Side-chain changes in an antibody Fv modeled against a RusA endodeoxyribonuclease

The target is a RusA family crossover junction endodeoxyribonuclease from Clostridium: MLQGARWKIPRRLYKALIVAYYKIPKSYSKKRVQAIRDGLEKPIKKPDADNIAKIILDSLNGIAYKDDSQIIELSVIKRYTEENERVEFELI

The starting Fv, numbered sequentially along each chain: VH: EVQLVESGGGLVQPGGSLRLSCAASGFTSSFNVLNWVRQAPGKGLEWVSWITNKDDNSYYADSVKGRFTISRDNAKNSLSLQMNSLRDEDTAVYYCARLILTVRGSGLDVWGQGTTVTVSS VL: DIQMTQSPSSVSASVGDRVTITCRASQGIGNGLAWYQQKPGKAPKFLIYAASNLHSGVPSRFSGSGSGTDFTLTISSLQPEDFATYYCLQFYSRAFTFGGGTKVEIK

This is the structural model for those sequences.
């Protein structure tokens, strides 16, 4: 079975989830910060979701996967954080 | 919060072997990249290797390829560096460091305190 | 591999001085560069990512600039706690590489 030249091992395919955390600006009021903590306000500042996807997927090319063509589904979620800005990345 | 603690350093003769460990805790995502970075006495920093927590994907500096093997045990949140055919120039403090991803770029943001490897006749 | 040439190797400076440190990459690396501060006996401290963005908690007297091959770290008014060795690091390629370091010393 595996001796034939016509058999190829399938490339691994992935779904990717990117969660981008933006720091809450220090200029925001306590009321606005509470609205953020309550989930009522999401980040609208740059980078936009498509730019985040490009930055992260380019950064992880050759690290998380061999070729970004292996990513068949991509979700990008923008959130605020009170900690350091970061991106959490998941391959499924 | 993410914490990294190295162990396993010591004195070894040239041609010998040594295995370093890094205990990692506080990770919040399923994907992460851990690194070994070393610093010889009185010298600068040298990146050694990285490994992801997926698919045994890893990469090495040319100076250690074929001699060092990076591995991790995701169930124990531990990172290892198996060092074989050690040379005098491998004498260094070895740091474990995390690669952080941000909306604007990447960096090694969390470092352990280091473990010392001395390769001496 | 991408080589990072860092200069000067050392600089003598007084408190209040402006200090400029440079890194040059052997090929274009976009903004895939970070800066670190290291004091003797300590692990490096993350200062700047993506050439110009300050890490949380880093004083505003630190700034980074550049893209492509030429990068600069500037300390606008040197403070006593800034005497340390500074390193650049590129993340553009899979083989990460540090610059040789710049030691900032008391004059």
């Amino acid at each position: 079975m595996l001796q034939g030249a016509r058999w190829k091992i399938p490339r691994r395919l992935y779904k990717a989830l990117i969660v981008a955390y933006y720091k809450i600006p220090k200029s925001y009021s306590k009321k606005r910060v509470q609205a953020i903590r309550d989930g009522l306000e999401k980040p609208i500042k740059k980078p936009d979701a498509d730019n985040i996807a490009k930055i992260i997927l380019d950064s992880l090319n050759g690290i998380a996967y061999k070729d970004d063509s292996q990513i068949i589904e991509l979700s990008v979620i923008k959130r605020y954080t009170e900690e350091n800005e970061r991106v959490e990345f998941e391959l499924i | 919060e993410v914490q990294l603690v190295e162990s396993g350093g010591g004195l070894v003769q040239p041609g010998g072997s040594l295995r370093l460990s890094c205990a990692a805790s506080g990770f919040t995502s399923s994907f992460n990249v851990l690194n070994w970075v070393r610093q010889a006495p009185g010298k600068g920093l040298e990146w050694v290797s990285w490994i992801t927590n997926k698919d045994d994907n890893s990469y090495y500096a040319d100076s250690v390829k074929g001699r060092f093997t990076i591995s991790r045990d995701n169930a124990k949140n531990s990172l290892s560096l198996q060092m074989n055919s050690l040379r005098d120039e491998d004498t260094a403090v070895y740091y474990c460091a995390r690669l952080i991803l941000t909306v604007r770029g990447s960096g090694l943001d969390v470092w352990g305190q280091g473990t010392t490897v001395t390769v001496s006749s | 591999d991408i080589q990072m040439t860092q200069s000067p190797s050392s600089v003598s400076a007084s408190v209040g001085d402006r200090v400029t440190i440079t890194c040059r990459a052997s090929q274009g690396i976009g903004n895939g560069l970070a800066w670190y501060q290291q004091k003797p006996g300590k692990a490096p401290k993350f200062l700047i990512y993506a050439a110009s963005n300050l890490h949380s908690g880093v004083p505003s007297r630190f700034s980074g600039s550049g893209s492509g091959t030429d990068f600069t770290l500037t300390i606008s008014s040197l403070q006593p706690e800034d005497f340390a060795t500074y390193y650049c690091l590129q993340f553009y390629s899979r083989a990460f590489t540090f610059g040789g370091g710049t030691k900032v010393e008391i004059k």

Every structure here is computed, and every verdict on binding is a prediction from the modeled interface rather than a measurement.

Design 1. The starting Fv is the first template, meaning the best design so far, on which each change is made. Heavy G105E puts an acidic side chain on a CDR-H3 glycine that has no regular contact with the target. The change is predicted to be very harmful, and the glycine stays. The variant cannot be placed reliably on the target, so the reason is an inference: the loop may need glycine's small size or backbone freedom.

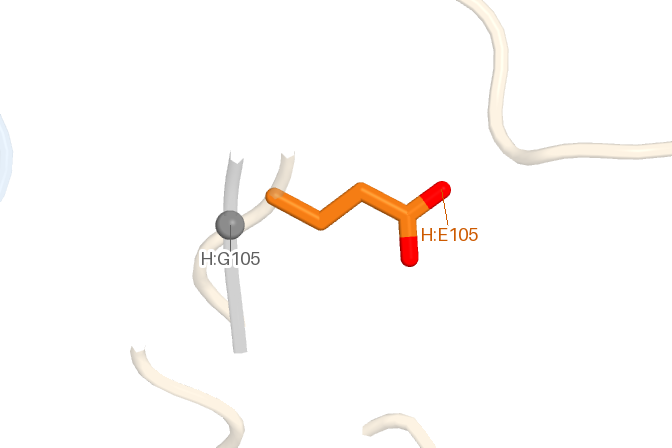
Heavy G105E, with the old residue gray and the new one orange; target residues, blue in close-ups, are too distant to be drawn here. The close-ups each come from a single predicted structure, whose polar contacts are dashed; the text goes by what most predictions agree on, which may be fewer bonds.

Design 2. Heavy R104Y exchanges a CDR-H3 arginine, which forms a salt bridge with target Glu85, for tyrosine. This is predicted to be very helpful, and the design becomes the template. Heavy Tyr104 rests against Pro47 in a target loop, while neighboring heavy Val103 gains contact with Ile52 in a target helix. Aromatic rings sit well against proline, and the added nonpolar packing probably outweighs the lost charge pair.

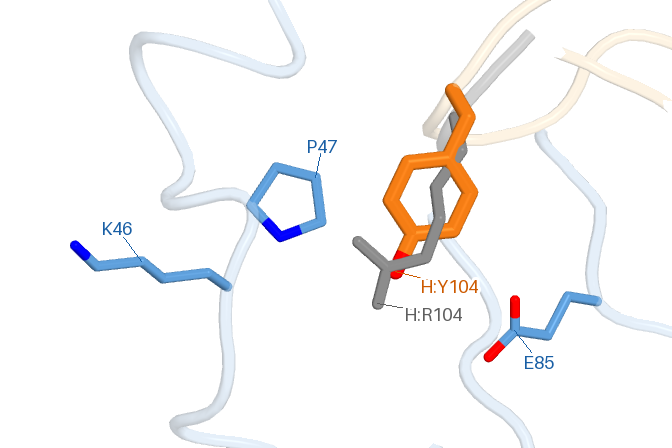
Heavy R104Y with target Lys46, Pro47 and Glu85.

Design 3. In CDR-L2, light S56N replaces a serine that hydrogen-bonds to target Asn84. The swap is predicted to be harmless but brings no gain, so the template stands. The asparagine keeps that bond and also reaches target Lys23. An extra hydrogen bond may be worth little when both partners could bond to water instead.

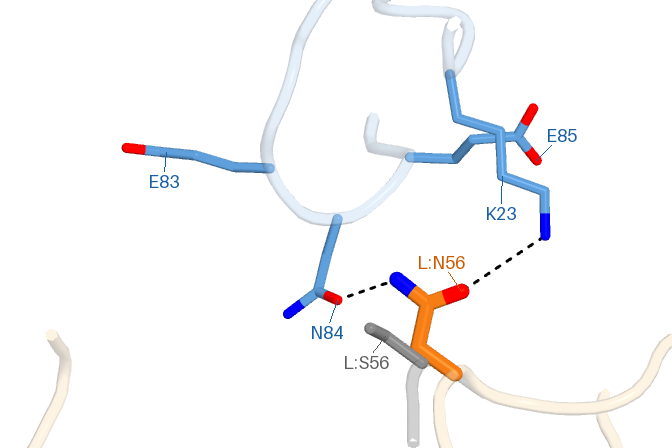
Light S56N with target Lys23, Glu83, Asn84 and Glu85.

Design 4. Heavy F31K puts lysine in place of a CDR-H1 phenylalanine that nestles against target Leu60, Ala64 and Phe89 and shares a backbone hydrogen bond with Phe89. Predicted to be very harmful, the change is dropped. No dependable arrangement of the complex emerges. Lysine probably cannot cover this hydrophobic patch as the ring does, and burying its charge there would be costly.

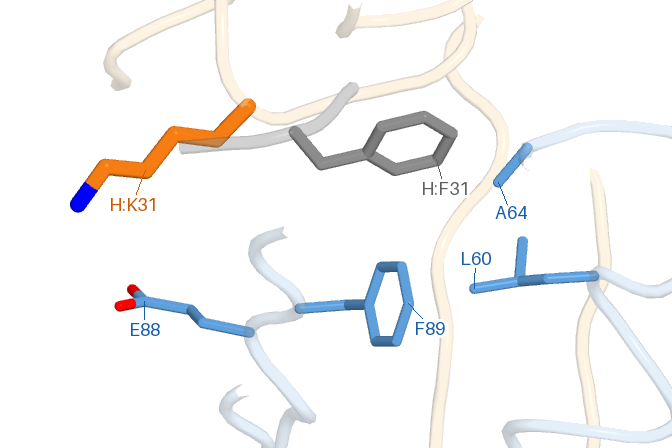
Heavy F31K with target Leu60, Ala64, Glu88 and Phe89.

Design 5. Heavy L101D alters a CDR-H3 leucine that lies against target Leu60 and Val87, its backbone hydrogen-bonded to that of Val87. Aspartate is predicted to be severely harmful, and the template keeps leucine. The variant has no trustworthy bound structure. A short carboxylate would likely give up both the leucine's packing and its own hydration, with no compensation from these nonpolar partners.

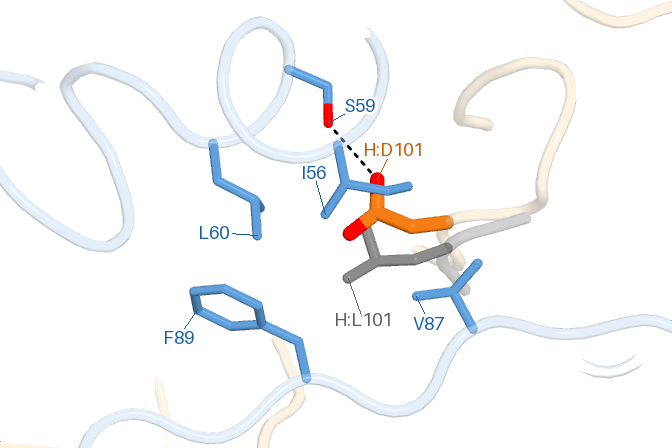
Heavy L101D with target Ile56, Ser59, Leu60, Val87 and Phe89.

Design 6. Heavy D55G removes a CDR-H2 side chain that, in this template, only grazes target Arg12 and Tyr14. The removal is predicted to be harmful and is not kept. Glycine makes no lasting contact, and its neighbors rearrange: heavy Lys54 loses its packing and hydrogen bond with target Leu91, and heavy Asn57 trades a bond to the backbone of target Ala64 for one to Gly62. The aspartate may help hold the loop in shape while offering a favorable charge near target Arg12.

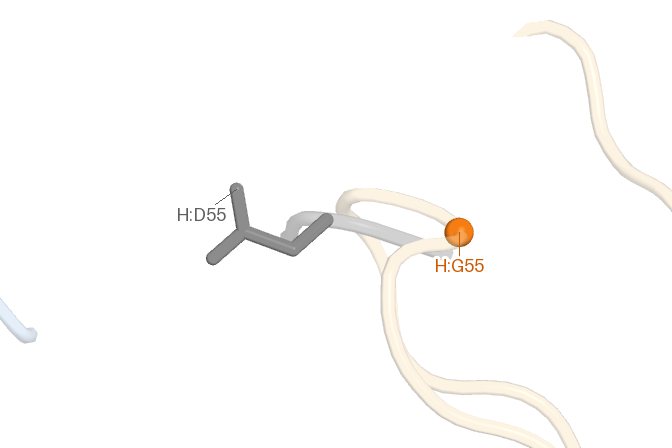
Heavy D55G, with the old binder laid onto the new pose and no target residue near enough to draw.

Design 7. In CDR-H1, heavy S30G trims a serine that brushes target Glu88 and Phe89. This change is predicted to be harmless, and with no advantage it is left out of the template. The glycine backbone forms a hydrogen bond with target Glu90. Either the serine contributes little, or the new bond roughly makes up for its loss.

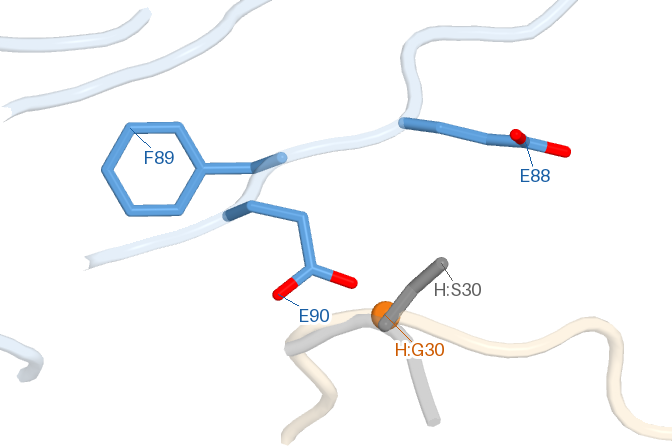
Heavy S30G with target Glu88, Phe89 and Glu90.

Design 8. Light G32N adds an amide side chain at a CDR-L1 position with no consistent target contact. The prediction is neutral, and the template is unchanged. Asparagine finds no partner on the target either, which suggests that this position has room for a side chain but little role in the interface.

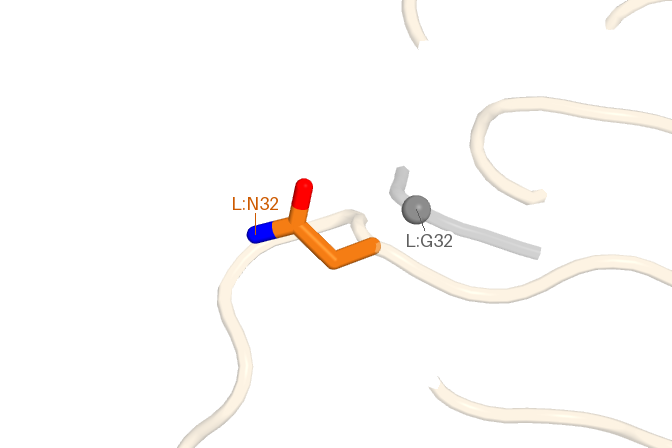
Light G32N, with no target residue close enough to draw.

Design 9. Heavy T102L replaces a CDR-H3 threonine in glancing contact with target Ile56, Glu85, Arg86 and Val87. Leucine is predicted to be helpful and joins heavy Tyr104 in the template. It touches the same residues just as lightly, so the contacts do not explain the gain. A more hydrophobic side chain without threonine's branch next to the backbone may suit the loop better.

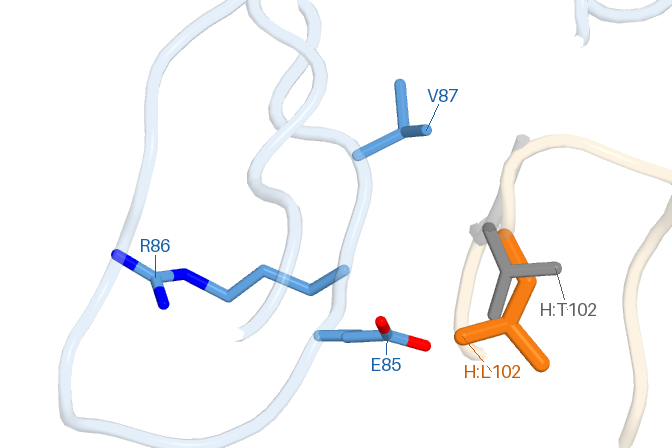
Heavy T102L with target Glu85, Arg86 and Val87.

Design 10. Further along CDR-H3, heavy S106I substitutes isoleucine for a serine that has no stable partner on the target. The substitution is predicted to be helpful and is carried forward. Heavy Ile106 leans on Ser59 in a target helix, and heavy Leu101 now also reaches target Phe89. The larger nonpolar side chain plausibly fills space beside the helix and settles the loop against the hydrophobic patch.

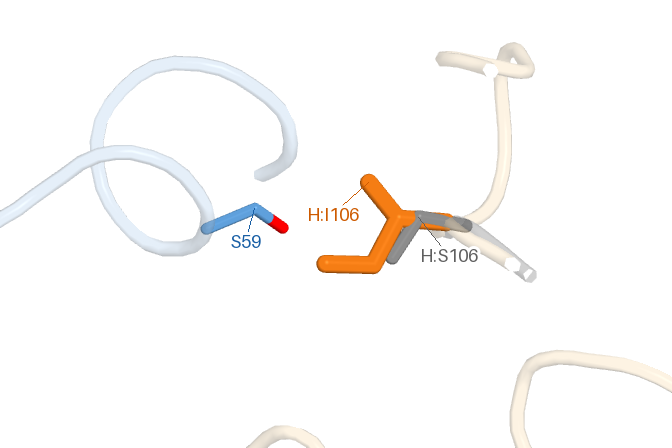
Heavy S106I with target Ser59.

Design 11. Heavy D56N removes the charge from a CDR-H2 aspartate that makes no persistent contact with the target. It is predicted to be harmless, with nothing gained, and aspartate stays. The asparagine is equally unengaged, so the charge at this position seems to matter little.

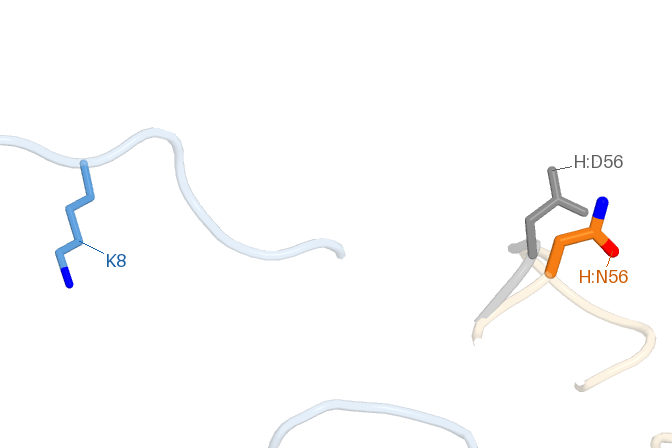
Heavy D56N with target Lys8.

Design 12. Heavy Y59F takes the hydroxyl off a CDR-H2 tyrosine with no regular target contact. Predicted binding is about the same, and the template keeps tyrosine. Phenylalanine preserves the ring and picks up no contact, consistent with a hydroxyl that the interface does not use.

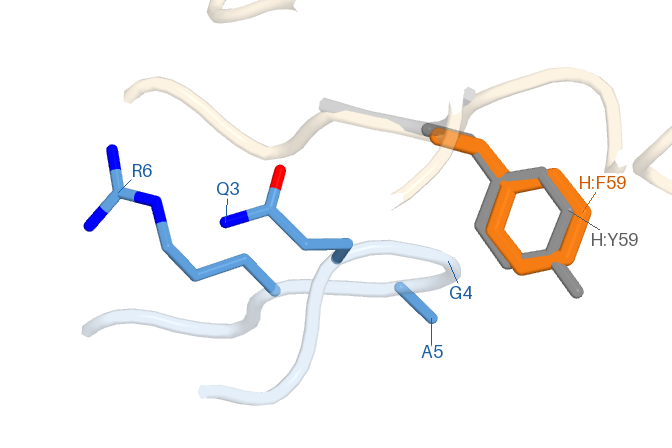
Heavy Y59F with target Gln3, Gly4, Ala5 and Arg6.

Design 13. Light S56D places an acid in CDR-L2, where the serine of the current template just skims target Lys23. The change is predicted to be harmless but no better, and it is set aside. Aspartate forms a salt bridge with that lysine. As with asparagine in design 3, the added polar contact may only repay the cost of displacing water.

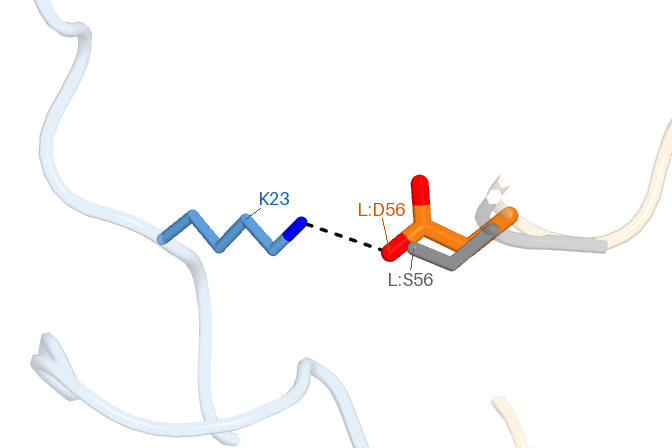
Light S56D with target Lys23.

Design 14. Heavy G105R puts a long, basic side chain on the CDR-H3 glycine, which now lightly touches target Ile55. Arginine is predicted to be very harmful, so glycine remains. The modeling yields no reliable complex. Since glutamate in design 1 fares similarly, the sign of the charge is an unlikely cause; crowding or a backbone shape that favors glycine would account for both.

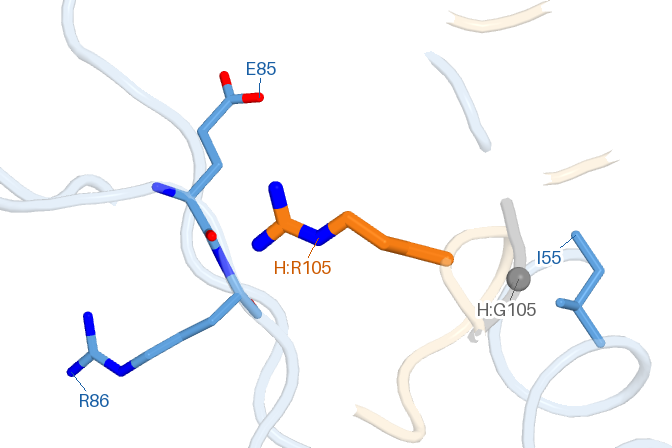
Heavy G105R, with the variant laid onto the earlier design's pose beside target Ile55, Glu85 and Arg86.

Design 15. In CDR-H2, heavy S58V exchanges a serine without a settled target contact for valine. The effect is predicted to be neutral, and the template stays as it is. The valine's backbone hydrogen-bonds to the backbone of target Arg6, a contact that does not involve the new side chain and apparently adds little.

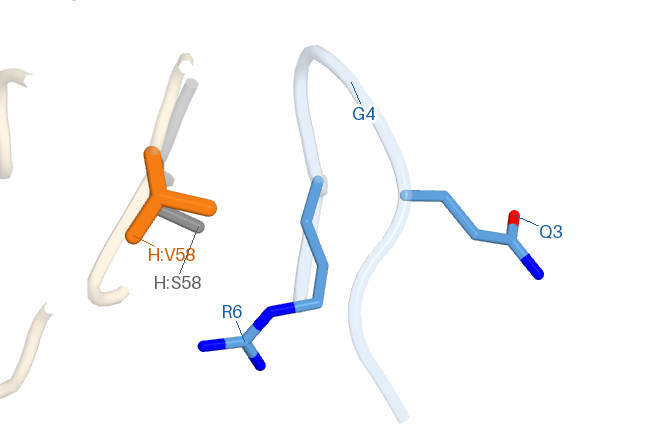
Heavy S58V with target Gln3, Gly4 and Arg6.

Design 16. Heavy V33W enlarges a CDR-H1 valine that is in marginal contact with target Ile63. Tryptophan is predicted to be very harmful and is not adopted. Its ring does pack against target Leu60, Ile63 and Ala64, but heavy Phe31 loses its hold on Leu60 and Ala64 and its backbone bond with target Phe89. Heavy Ser29 and the Phe31 backbone bond to target Glu88 instead. The tryptophan appears to push the phenylalanine out of its site, gaining contacts at the expense of better ones.

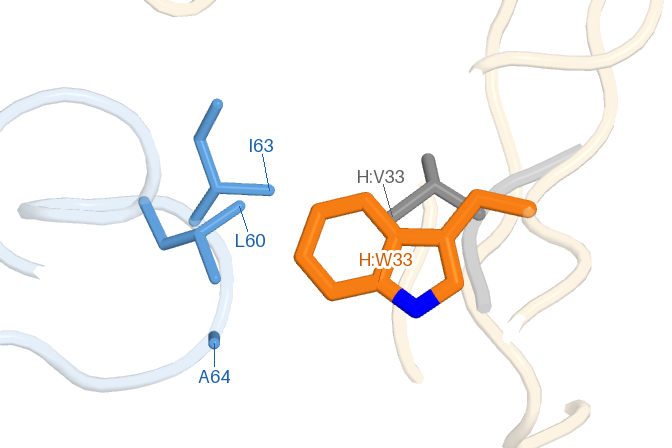
Heavy V33W with target Leu60, Ile63 and Ala64.

Design 17. Heavy S58H brings an imidazole ring to CDR-H2, replacing a serine that does not steadily engage the target. Histidine is predicted to be harmless, without benefit, and serine is retained. It makes no lasting contact of its own. Together with valine in design 15, this suggests a position tolerant of quite different shapes.

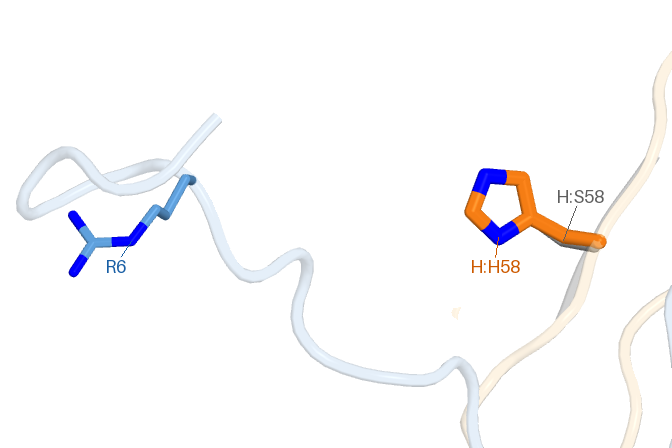
Heavy S58H with target Arg6.

Design 18. Light H55Q swaps a CDR-L2 histidine that has no consistent target contact for glutamine. The swap is predicted to make no real difference, leaving the template in place. Glutamine also stays out of contact, probably because the position is too far from the target for either side chain to matter.

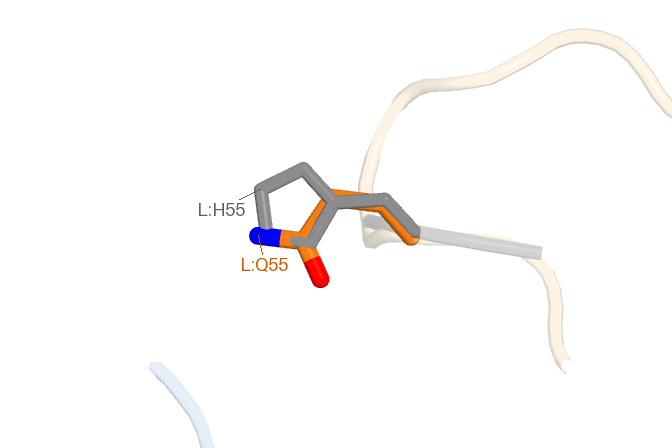
Light H55Q, with no target residue within drawing range.

The best design overall is design 10, which carries heavy T102L, R104Y and S106I and is predicted to bind far better than the starting Fv: VH: EVQLVESGGGLVQPGGSLRLSCAASGFTSSFNVLNWVRQAPGKGLEWVSWITNKDDNSYYADSVKGRFTISRDNAKNSLSLQMNSLRDEDTAVYYCARLILLVYGIGLDVWGQGTTVTVSS VL: DIQMTQSPSSVSASVGDRVTITCRASQGIGNGLAWYQQKPGKAPKFLIYAASNLHSGVPSRFSGSGSGTDFTLTISSLQPEDFATYYCLQFYSRAFTFGGGTKVEIK

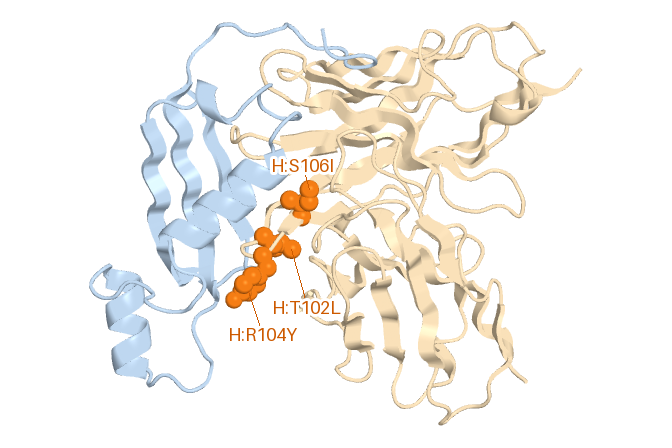
The whole final complex, with the target pale blue, the binder pale orange and the side chains that differ from the start as orange spheres.

The predictions favor a binder that covers the target's hydrophobic patch around Leu60, Ala64, Val87 and Phe89. In the confidently modeled final complex, this falls to an aromatic ring at heavy 31 and an aliphatic side chain at heavy 101, whose backbones also hydrogen-bond to the target strand at Phe89 and Val87, respectively. Nearby, heavy Trp50, heavy Thr52 and light Phe96 surround target Ile63, and light Arg94 lies against target Gly62, though no design tests these binder positions.

In CDR-H3, the predictions favor largely nonpolar side chains: leucine at heavy 102, tyrosine at heavy 104 against target Pro47, and isoleucine at heavy 106 against target Ser59. Among them, heavy Val103 meets target Tyr22, Pro47 and Ile52, and heavy 105 is best left as glycine. In CDR-H2, aspartate is preferred to glycine at heavy 55, where the final model shows a salt bridge to target Arg12 and a hydrogen bond to target Tyr14.

The changes to avoid are charged side chains at heavy 31 or 101, long charged ones at heavy 105, and bulk at heavy 33 that competes with heavy Phe31. Extra polar contacts at light 56, heavy 30 or heavy 58 are tolerated but bring no predicted gain in binding. The predicted gains come from making CDR-H3 more hydrophobic while leaving the central contacts in place.